# Side-chain recognition of a MoaD/ThiS family protein by a minibinder

The target was a MoaD/ThiS family protein from unclassified Spirochaetota.

Target sequence: MRREINITIKYYSGIARELGLEGYDSAKGVVLTVRAGTRLRTVLRRAGLRRLARYSYFRGGERISAWRVLKDRDEVSCLKPSGGG

Starting binder sequence: MSKKDTAFYGALLKIIKAAPKDPFAFVRANRKYAKAAKKLKNLKSSFLAVVKALLKEQGFNPDEHLSSIESVIDDVVEGVKLREANKKALKKA

Predicted starting complex, target first:
Amino acid sequence: MRREINITIKYYSGIARELGLEGYDSAKGVVLTVRAGTRLRTVLRRAGLRRLARYSYFRGGERISAWRVLKDRDEVSCLKPSGGG
Amino acid sequence: MSKKDTAFYGALLKIIKAAPKDPFAFVRANRKYAKAAKKLKNLKSSFLAVVKALLKEQGFNPDEHLSSIESVIDDVVEGVKLREANKKALKKA
Repeated sequence: MRREINITIKYYSGIARELGLEGYDSAKGVVLTVRAGTRLRTVLRRAGLRRLARYSYFRGGERISAWRVLKDRDEVSCLKPSGGG
Repeated sequence: MSKKDTAFYGALLKIIKAAPKDPFAFVRANRKYAKAAKKLKNLKSSFLAVVKALLKEQGFNPDEHLSSIESVIDDVVEGVKLREANKKALKKA
């Protein structure tokens, strides 16, 4: 079992600005090395994101839970859906 | 989030995933939906038109979530601005 994995988080909806990320480019996202078995919510909290229920998370065009265990080379997109259309 | 809205944002993110390294080339390849953008100032309007058209082709109504589409596109355009500014700075050095 691999001890460390590499993942990418792509922030949209102005979230990178809210987090104070300078030089952020959504084409690259934020590339992170984390331990195997790390959940998405752990990564998001470390980045400073609060109220995780306010956001939606997508992998491969499908919505995923913040509780999802991350896999090597996962790319997760984070956005704020509009408030009921 | 409704199942319809989940499918909408999934589709939007798949479209955006295909575009982000070279949004000018993406718009040019889809010029049946919008004018090609040659300058950064015109990129957002052309890019938005392409994204809306592709969502409509998939059976979505992009006007239901227009502000969310625009916000995602703003993040893409800001990435282009950053890359252009970095290239200019490196050439000057």

All structures and effects on binding described here were predicted by computation, and none was measured.

1. The mutation R83->K replaced an arginine in binder helix 4 that formed a salt bridge with target D25. Computed against the parent (the best design so far, here the starting sequence), the outcome was strongly negative for binding. Lysine kept the salt bridge, so the contacts did not explain the loss. Arginine's broader guanidinium group may have paired better with the carboxylate.

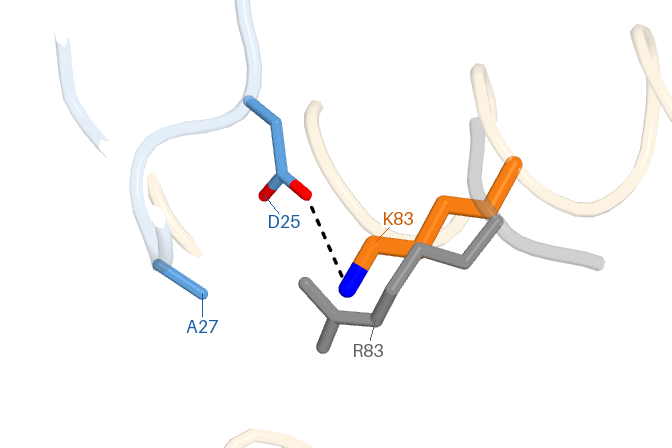
R83->K near target D25 and A27, with the old side chain in gray, the new one in orange and target residues in blue. Each close-up shows one of several predicted models, with close polar atoms joined by dashes; some don't hold up in repeat predictions, and the text doesn't count them.

2. L13->V and I16->K were combined in binder helix 1. L13 had nestled among target Y12, F58, S77 and L79, and I16 had leaned on Y12. Under this variant, interaction with the target was predicted to be heavily disfavoured. No reliable bound arrangement emerged. Shortening one hydrophobic side chain while putting a charge on its neighbour may have disrupted their shared nonpolar surface.

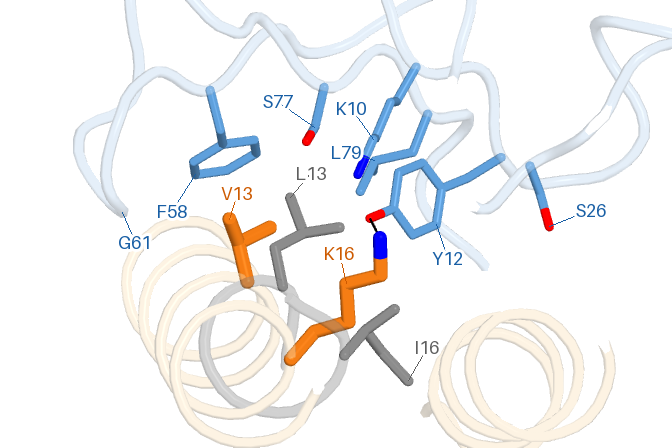
L13->V and I16->K with target residues including Y12, F58, S77 and L79.

3. L13->V was next paired with S71->N, at a helix 4 serine that only grazed target S13 and G14. With both introduced, the predicted verdict for binding was essentially no change, and the parent was kept. Valine held target F58 and S77 but lost Y12 and L79, while asparagine remained peripheral. This tolerance pointed to I16->K as the likelier liability in design 2.

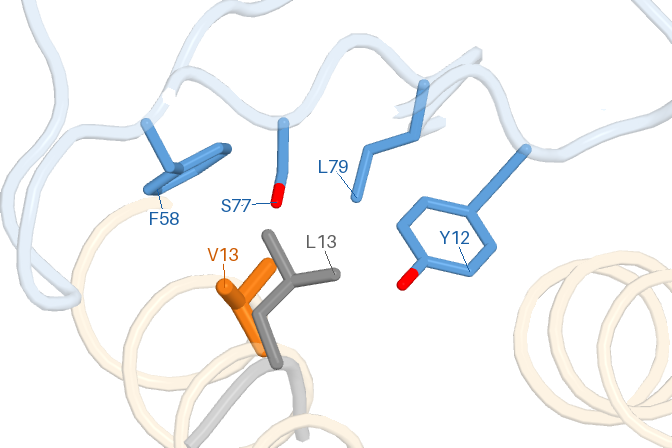
L13->V with target Y12, F58, S77 and L79.

4. Y9->M and K17->E altered helix 1. Y9 had rested against target F58, L79 and P81 and hydrogen-bonded to the backbone of S82, whereas K17 had scarcely reached target E75. In silico, the pair lowered affinity. Glutamate gained a hydrogen bond to target S77, but methionine retained only F58. Loss of the tyrosine's contacts was a plausible cause, although the charge reversal could also have contributed.

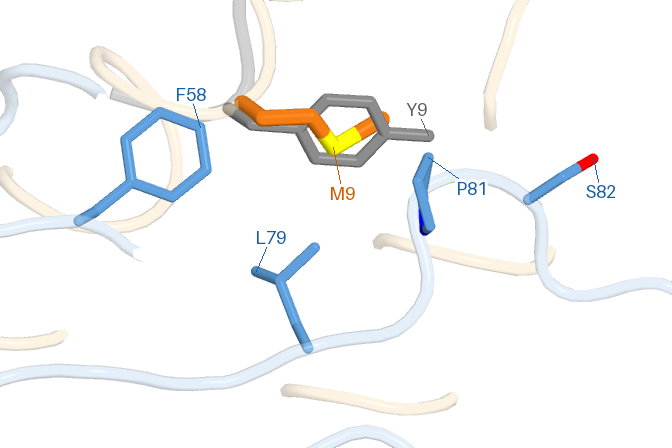
Y9->M with target F58, L79, P81 and S82.

5. P20->L replaced a helix 1 proline that touched only target A27. The computed outcome against the parent was positive for binding, and this design became the new parent. Leucine contacted target K10 and S26 as well as A27, and binder R83 added close packing against target D25. The longer side chain probably covered surface that the compact proline ring could not reach.

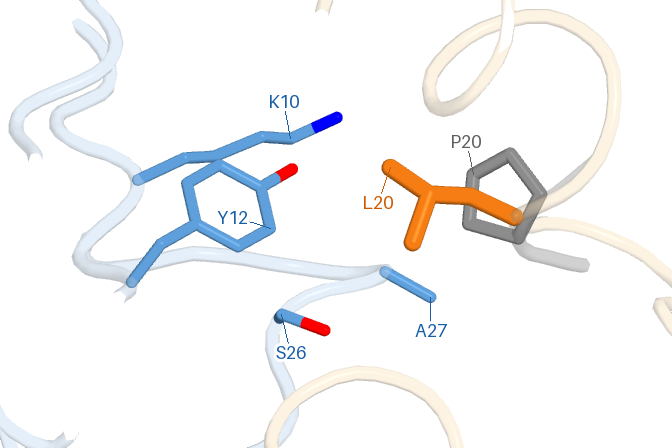
P20->L with target K10, Y12, S26 and A27.

6. Y9->L removed the ring lying against target F58, L79 and P81, and G10->M added a side chain where the binder had just brushed target F58 and G61. Interaction was predicted to be strongly disfavoured under this variant. Methionine engaged F58 and G61, but leucine gave up L79 and the hydrogen bond to target S82. Binder K17 gained polar partners, while binder K14, I16 and S68 lost contacts, suggesting a shifted and poorer fit.

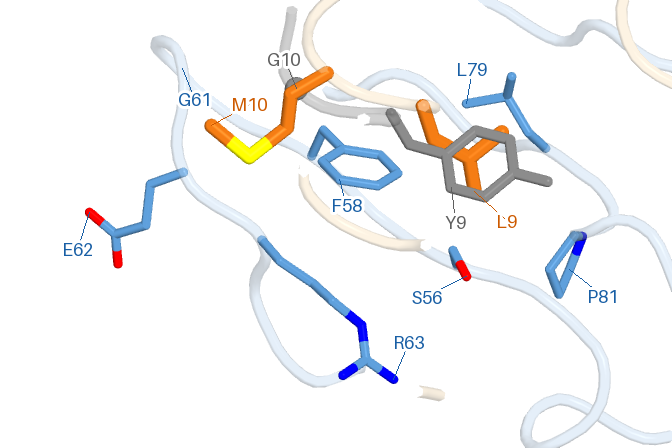
Y9->L and G10->M with target residues including F58, G61, L79 and P81.

7. D5->K reversed the charge of a helix 1 residue that had no consistent contact with the target. Once it was introduced, the modelled verdict for binding was no appreciable change, and the mutation was not carried forward. Lysine formed a hydrogen bond to the backbone of target S82. Such a bond at the rim, made by a flexible side chain in competition with water, may have been worth little.

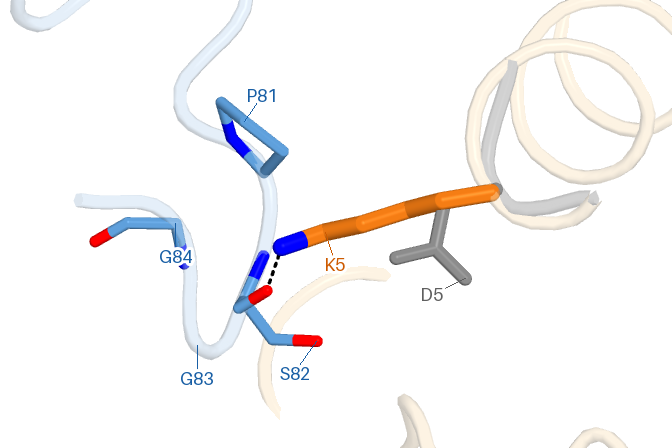
D5->K with target P81, S82, G83 and G84.

8. Y9->W enlarged the binder ring beside target F58, L79 and P81, and R83->Y removed the charge that paired with target D25. In silico, these mutations sharply lowered affinity. The binder could not be placed with any certainty. Tryptophan lacks tyrosine's hydroxyl, and a neutral tyrosine cannot make a salt bridge, so either mutation could have been responsible.

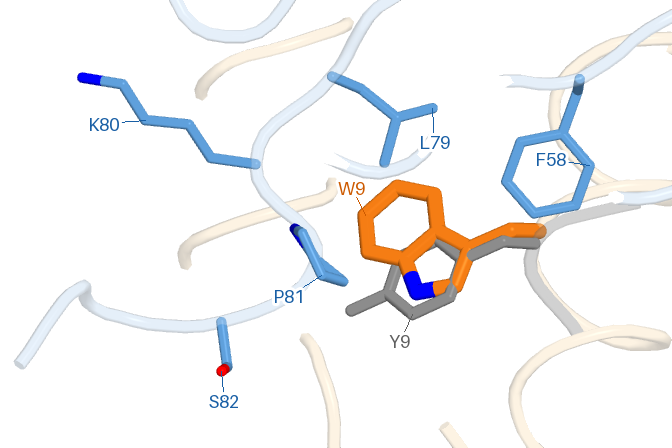
Y9->W with target F58, L79, K80, P81 and S82.

9. D75->S shortened a helix 4 aspartate that lay against target Y12 and hydrogen-bonded to the backbone of S13 and G14. Relative to the parent, the computed outcome was roughly flat for binding, and the aspartate stayed. Serine preserved the Y12 contact and the S13 bond. Binder S71 also bonded to target S13, and binder V72 reached target L79, perhaps offsetting the lost G14 bond. A negative charge appeared dispensable here.

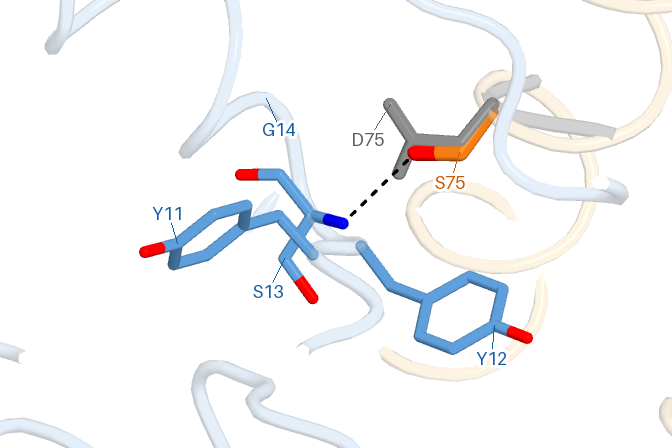
D75->S with target Y11, Y12, S13 and G14.

10. L13->M changed the helix 1 leucine set among target Y12, F58, S77 and L79, while G79->A added a methyl group in helix 4, at the fringe of target D25. Under this variant, the modelled interaction was disfavoured. Methionine lost S77, alanine made only glancing contact with D25 and S26, and binder R83 no longer packed against D25. Crowding near that aspartate was one possibility, but the two mutations could not be separated.

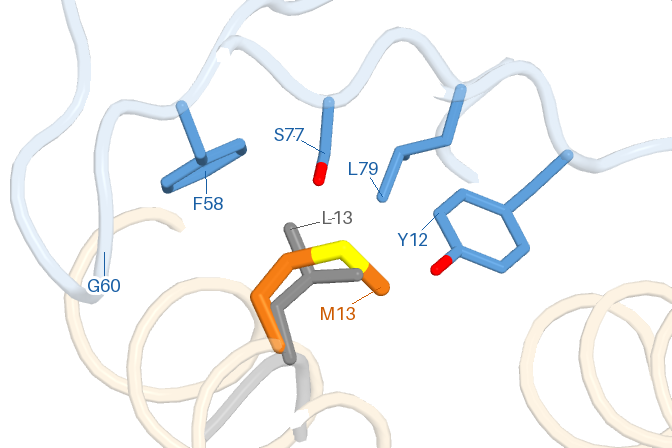
L13->M with target Y12, F58, G60, S77 and L79.

11. V72->F and E78->D were made in helix 4, where V72 had adjoined target Y12 and E78 had lacked a regular partner. With these introduced, the predicted verdict for binding was severe impairment. Phenylalanine touched both target Y12 and L79, and aspartate formed a salt bridge with target R17. These gains left the result unexplained, although binder K14 parted from target G61, hinting that the larger ring had displaced the binder.

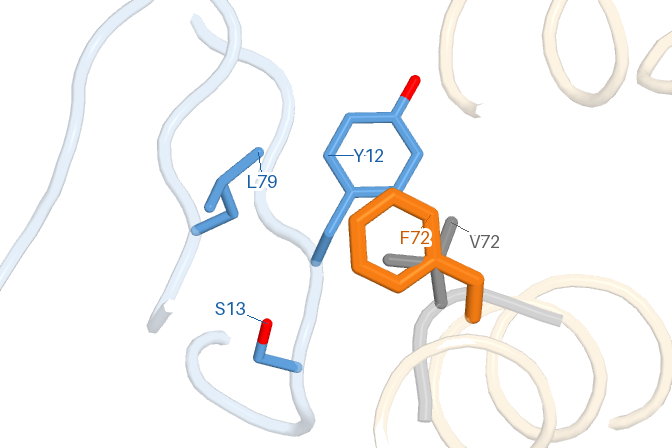
V72->F with target Y12, S13 and L79.

12. I16->R exchanged the helix 1 isoleucine against target Y12 for a long, basic side chain. In silico, this single mutation greatly lowered affinity. As with lysine at this position in design 2, no dependable complex was obtained. The site probably required a nonpolar partner for the tyrosine ring, and a positive charge may also have been repelled by nearby target K10.

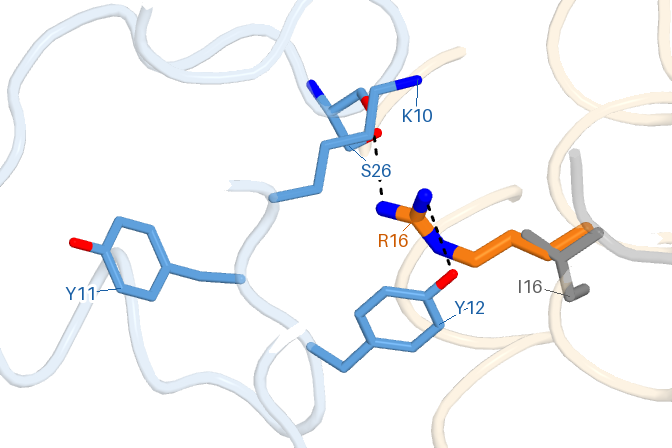
I16->R with target K10, Y11, Y12 and S26.

13. S71->A and D75->I removed two polar groups from helix 4. S71 had skirted target S13 and G14, while D75 had bonded to their backbone and touched target Y12. Computed against the parent, the outcome was strongly negative for binding. The binding geometry became uncertain. Design 9 had suggested that these positions could share the hydrogen bonding, so making both nonpolar may have left the target loop without a partner.

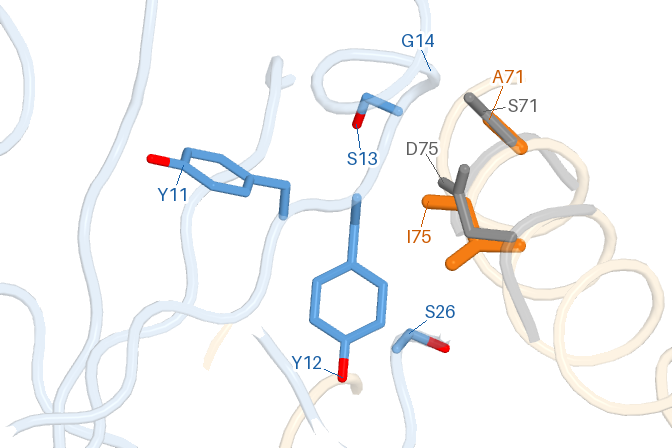
D75->I and S71->A, laid onto the earlier design's pose, with target residues including Y12, S13 and G14.

14. G79->S placed a small polar side chain on the helix 4 glycine that lightly touched target D25. Interaction under this variant was predicted to be disfavoured. Serine hydrogen-bonded to D25, but the surrounding contacts changed: binder L82 moved from target G23 to D25, binder R83 lost its packing there, and binder D75 lost its bond to target G14. Even a small side chain seemed to disturb the close approach that glycine allowed.

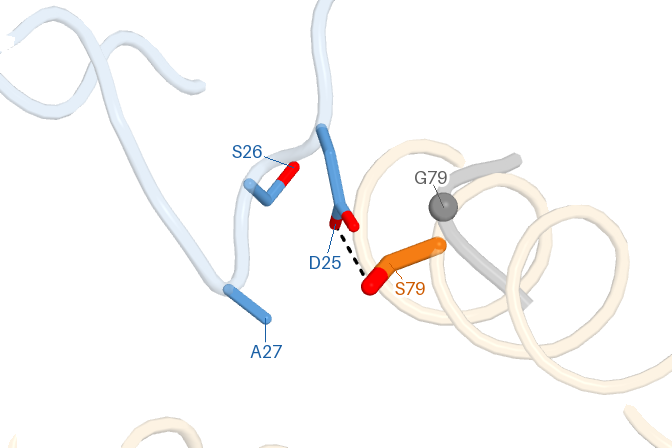
G79->S with target D25, S26 and A27.

15. L20->K replaced the helix 1 leucine contacting target K10, S26 and A27, and E64->I replaced a helix 4 glutamate on the outskirts of target S82. When both were introduced, the computed verdict for binding was marked impairment. Lysine kept A27 but brought its positive charge close to target K10, while isoleucine stayed marginal. Repulsion between the lysines was the likelier cause, although it was not tested alone.

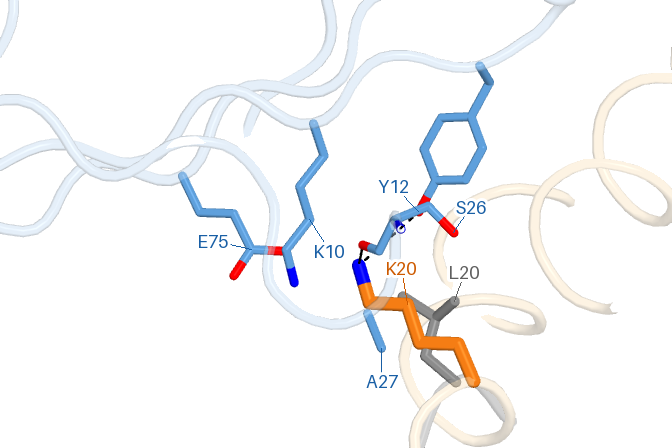
L20->K with target K10, Y12, S26, A27 and E75.

16. G79->P put a proline into helix 4, at the glycine bordering target D25. In silico, affinity fell steeply. Proline made little contact itself, and although binder D75 gained a backbone bond to target S26, binder S68, L82 and R83 each lost an interaction. Proline lacks the amide hydrogen that a helix uses, so distortion probably compounded the crowding suspected with alanine and serine.

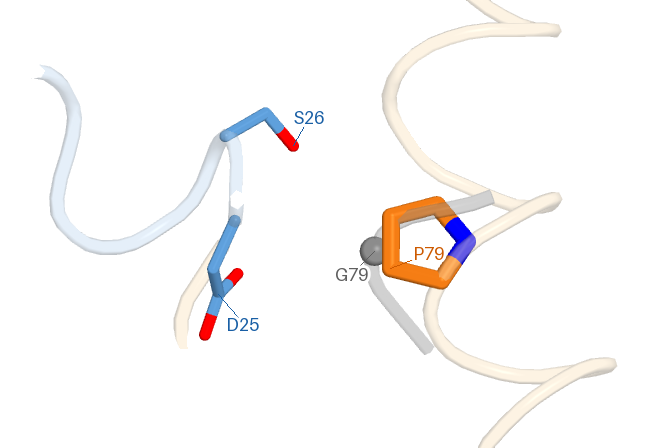
G79->P with target D25 and S26.

17. Y9->L was made alone, at the helix 1 tyrosine that spanned target F58, L79 and P81 and bonded to S82. Against the parent, the computed outcome was strongly negative for binding. Leucine retained F58 and P81 but lost L79 and the hydrogen bond. This mutation was thus sufficient for a loss like that in design 6, and hydrophobicity alone apparently could not replace tyrosine's shape and hydroxyl.

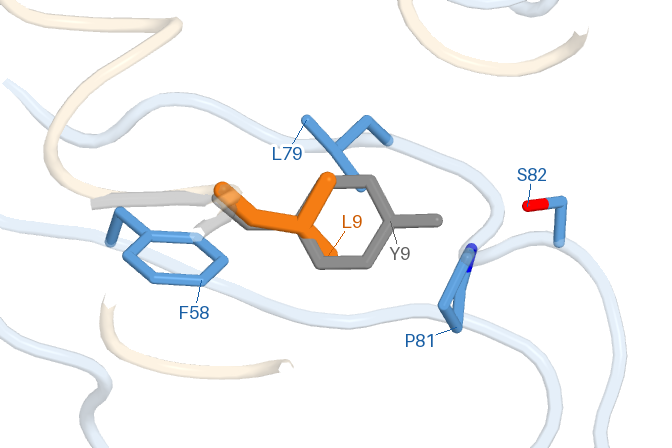
Y9->L with target F58, L79, P81 and S82.

18. L20->E replaced the leucine beside target K10, S26 and A27, and D75->Q replaced the aspartate that touched target Y12 and bonded to S13 and G14. Under this variant, interaction was predicted to be favoured, and it became the parent. Glutamate formed a salt bridge with target K10, hydrogen-bonded to Y12 and S26, and kept A27. Glutamine gave up the backbone bonds but lay against target Y12 and Y24, while binder K17 paired with target E75. The contrast with design 15 suggested charge complementarity at position 20, though neither mutation was isolated.

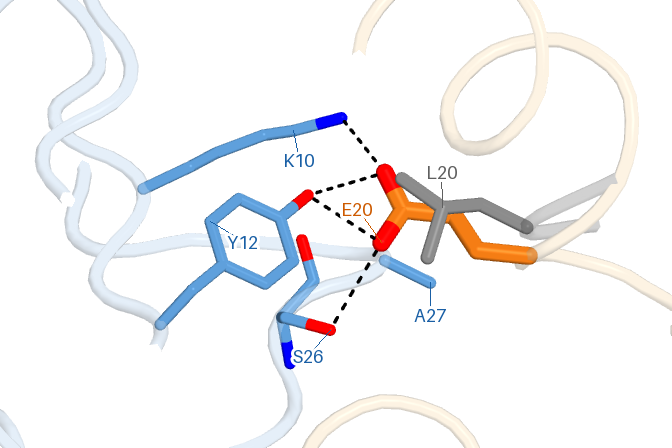
L20->E with target K10, Y12, S26 and A27.

19. Y9->R and S68->G changed two binder residues that hydrogen-bonded to the backbone of target S82, with Y9 also covering target F58, L79 and P81. With these introduced, the predicted verdict for binding was substantial impairment. Arginine preserved those contacts and added more with S82, whereas glycine lost the serine's bond. A charge on a nonpolar patch, the missing bond or a less stable helix 4 could each have contributed.

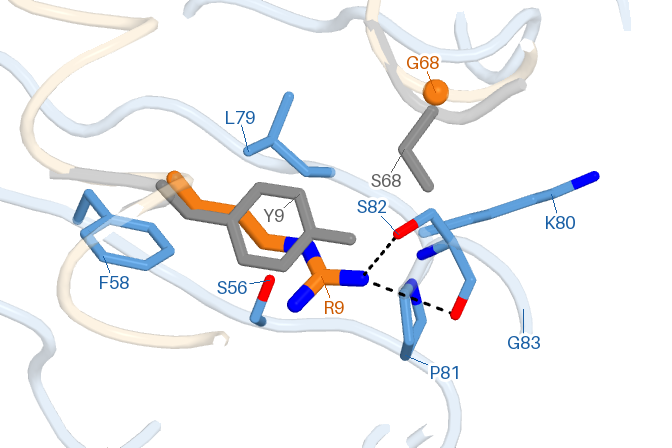
Y9->R and S68->G with target residues including F58, L79, P81 and S82.

Design 18 was the best overall, with a confidently modelled interface and far better predicted binding than the starting binder. It differed from the start by P20->E, reached by way of leucine, and D75->Q.

Final binder sequence: MSKKDTAFYGALLKIIKAAEKDPFAFVRANRKYAKAAKKLKNLKSSFLAVVKALLKEQGFNPDEHLSSIESVIDQVVEGVKLREANKKALKKA

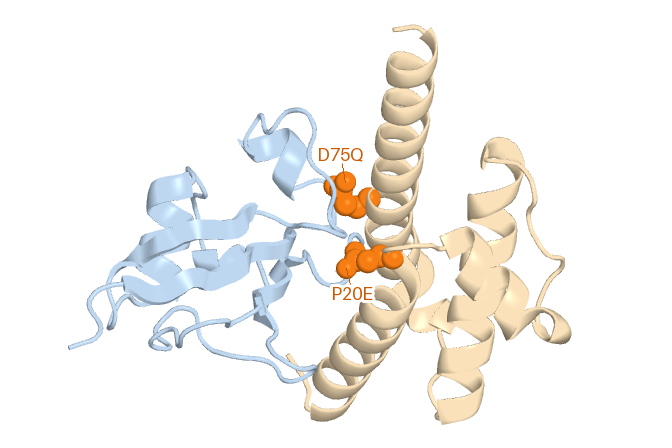
The whole final complex, with the target in pale blue, the binder in pale orange and the side chains that differ from the start as orange spheres.

For this target, the predictions favoured a largely nonpolar centre bordered by matched charges. The patch formed by target F58, L79 and P81 was best served by tyrosine at binder position 9, which also bonded to the backbone of target S82, as did binder S68. Target Y12 was met by aliphatic side chains at binder positions 13, 16 and 72, with some tolerance for valine at 13.

Around this centre, the predictions favoured glutamate at binder position 20, facing target K10, and arginine at 83, facing target D25. Binder position 75 accepted aspartate, serine or glutamine, and glycine was preferred at 79. The choices they argued against were replacing binder Y9 or R83, a positive charge at 16, any of the side chains tried at 79 and, less certainly because the mutations came in pairs, lysine at 20, a bulky ring at 72 or nonpolar residues at both 71 and 75.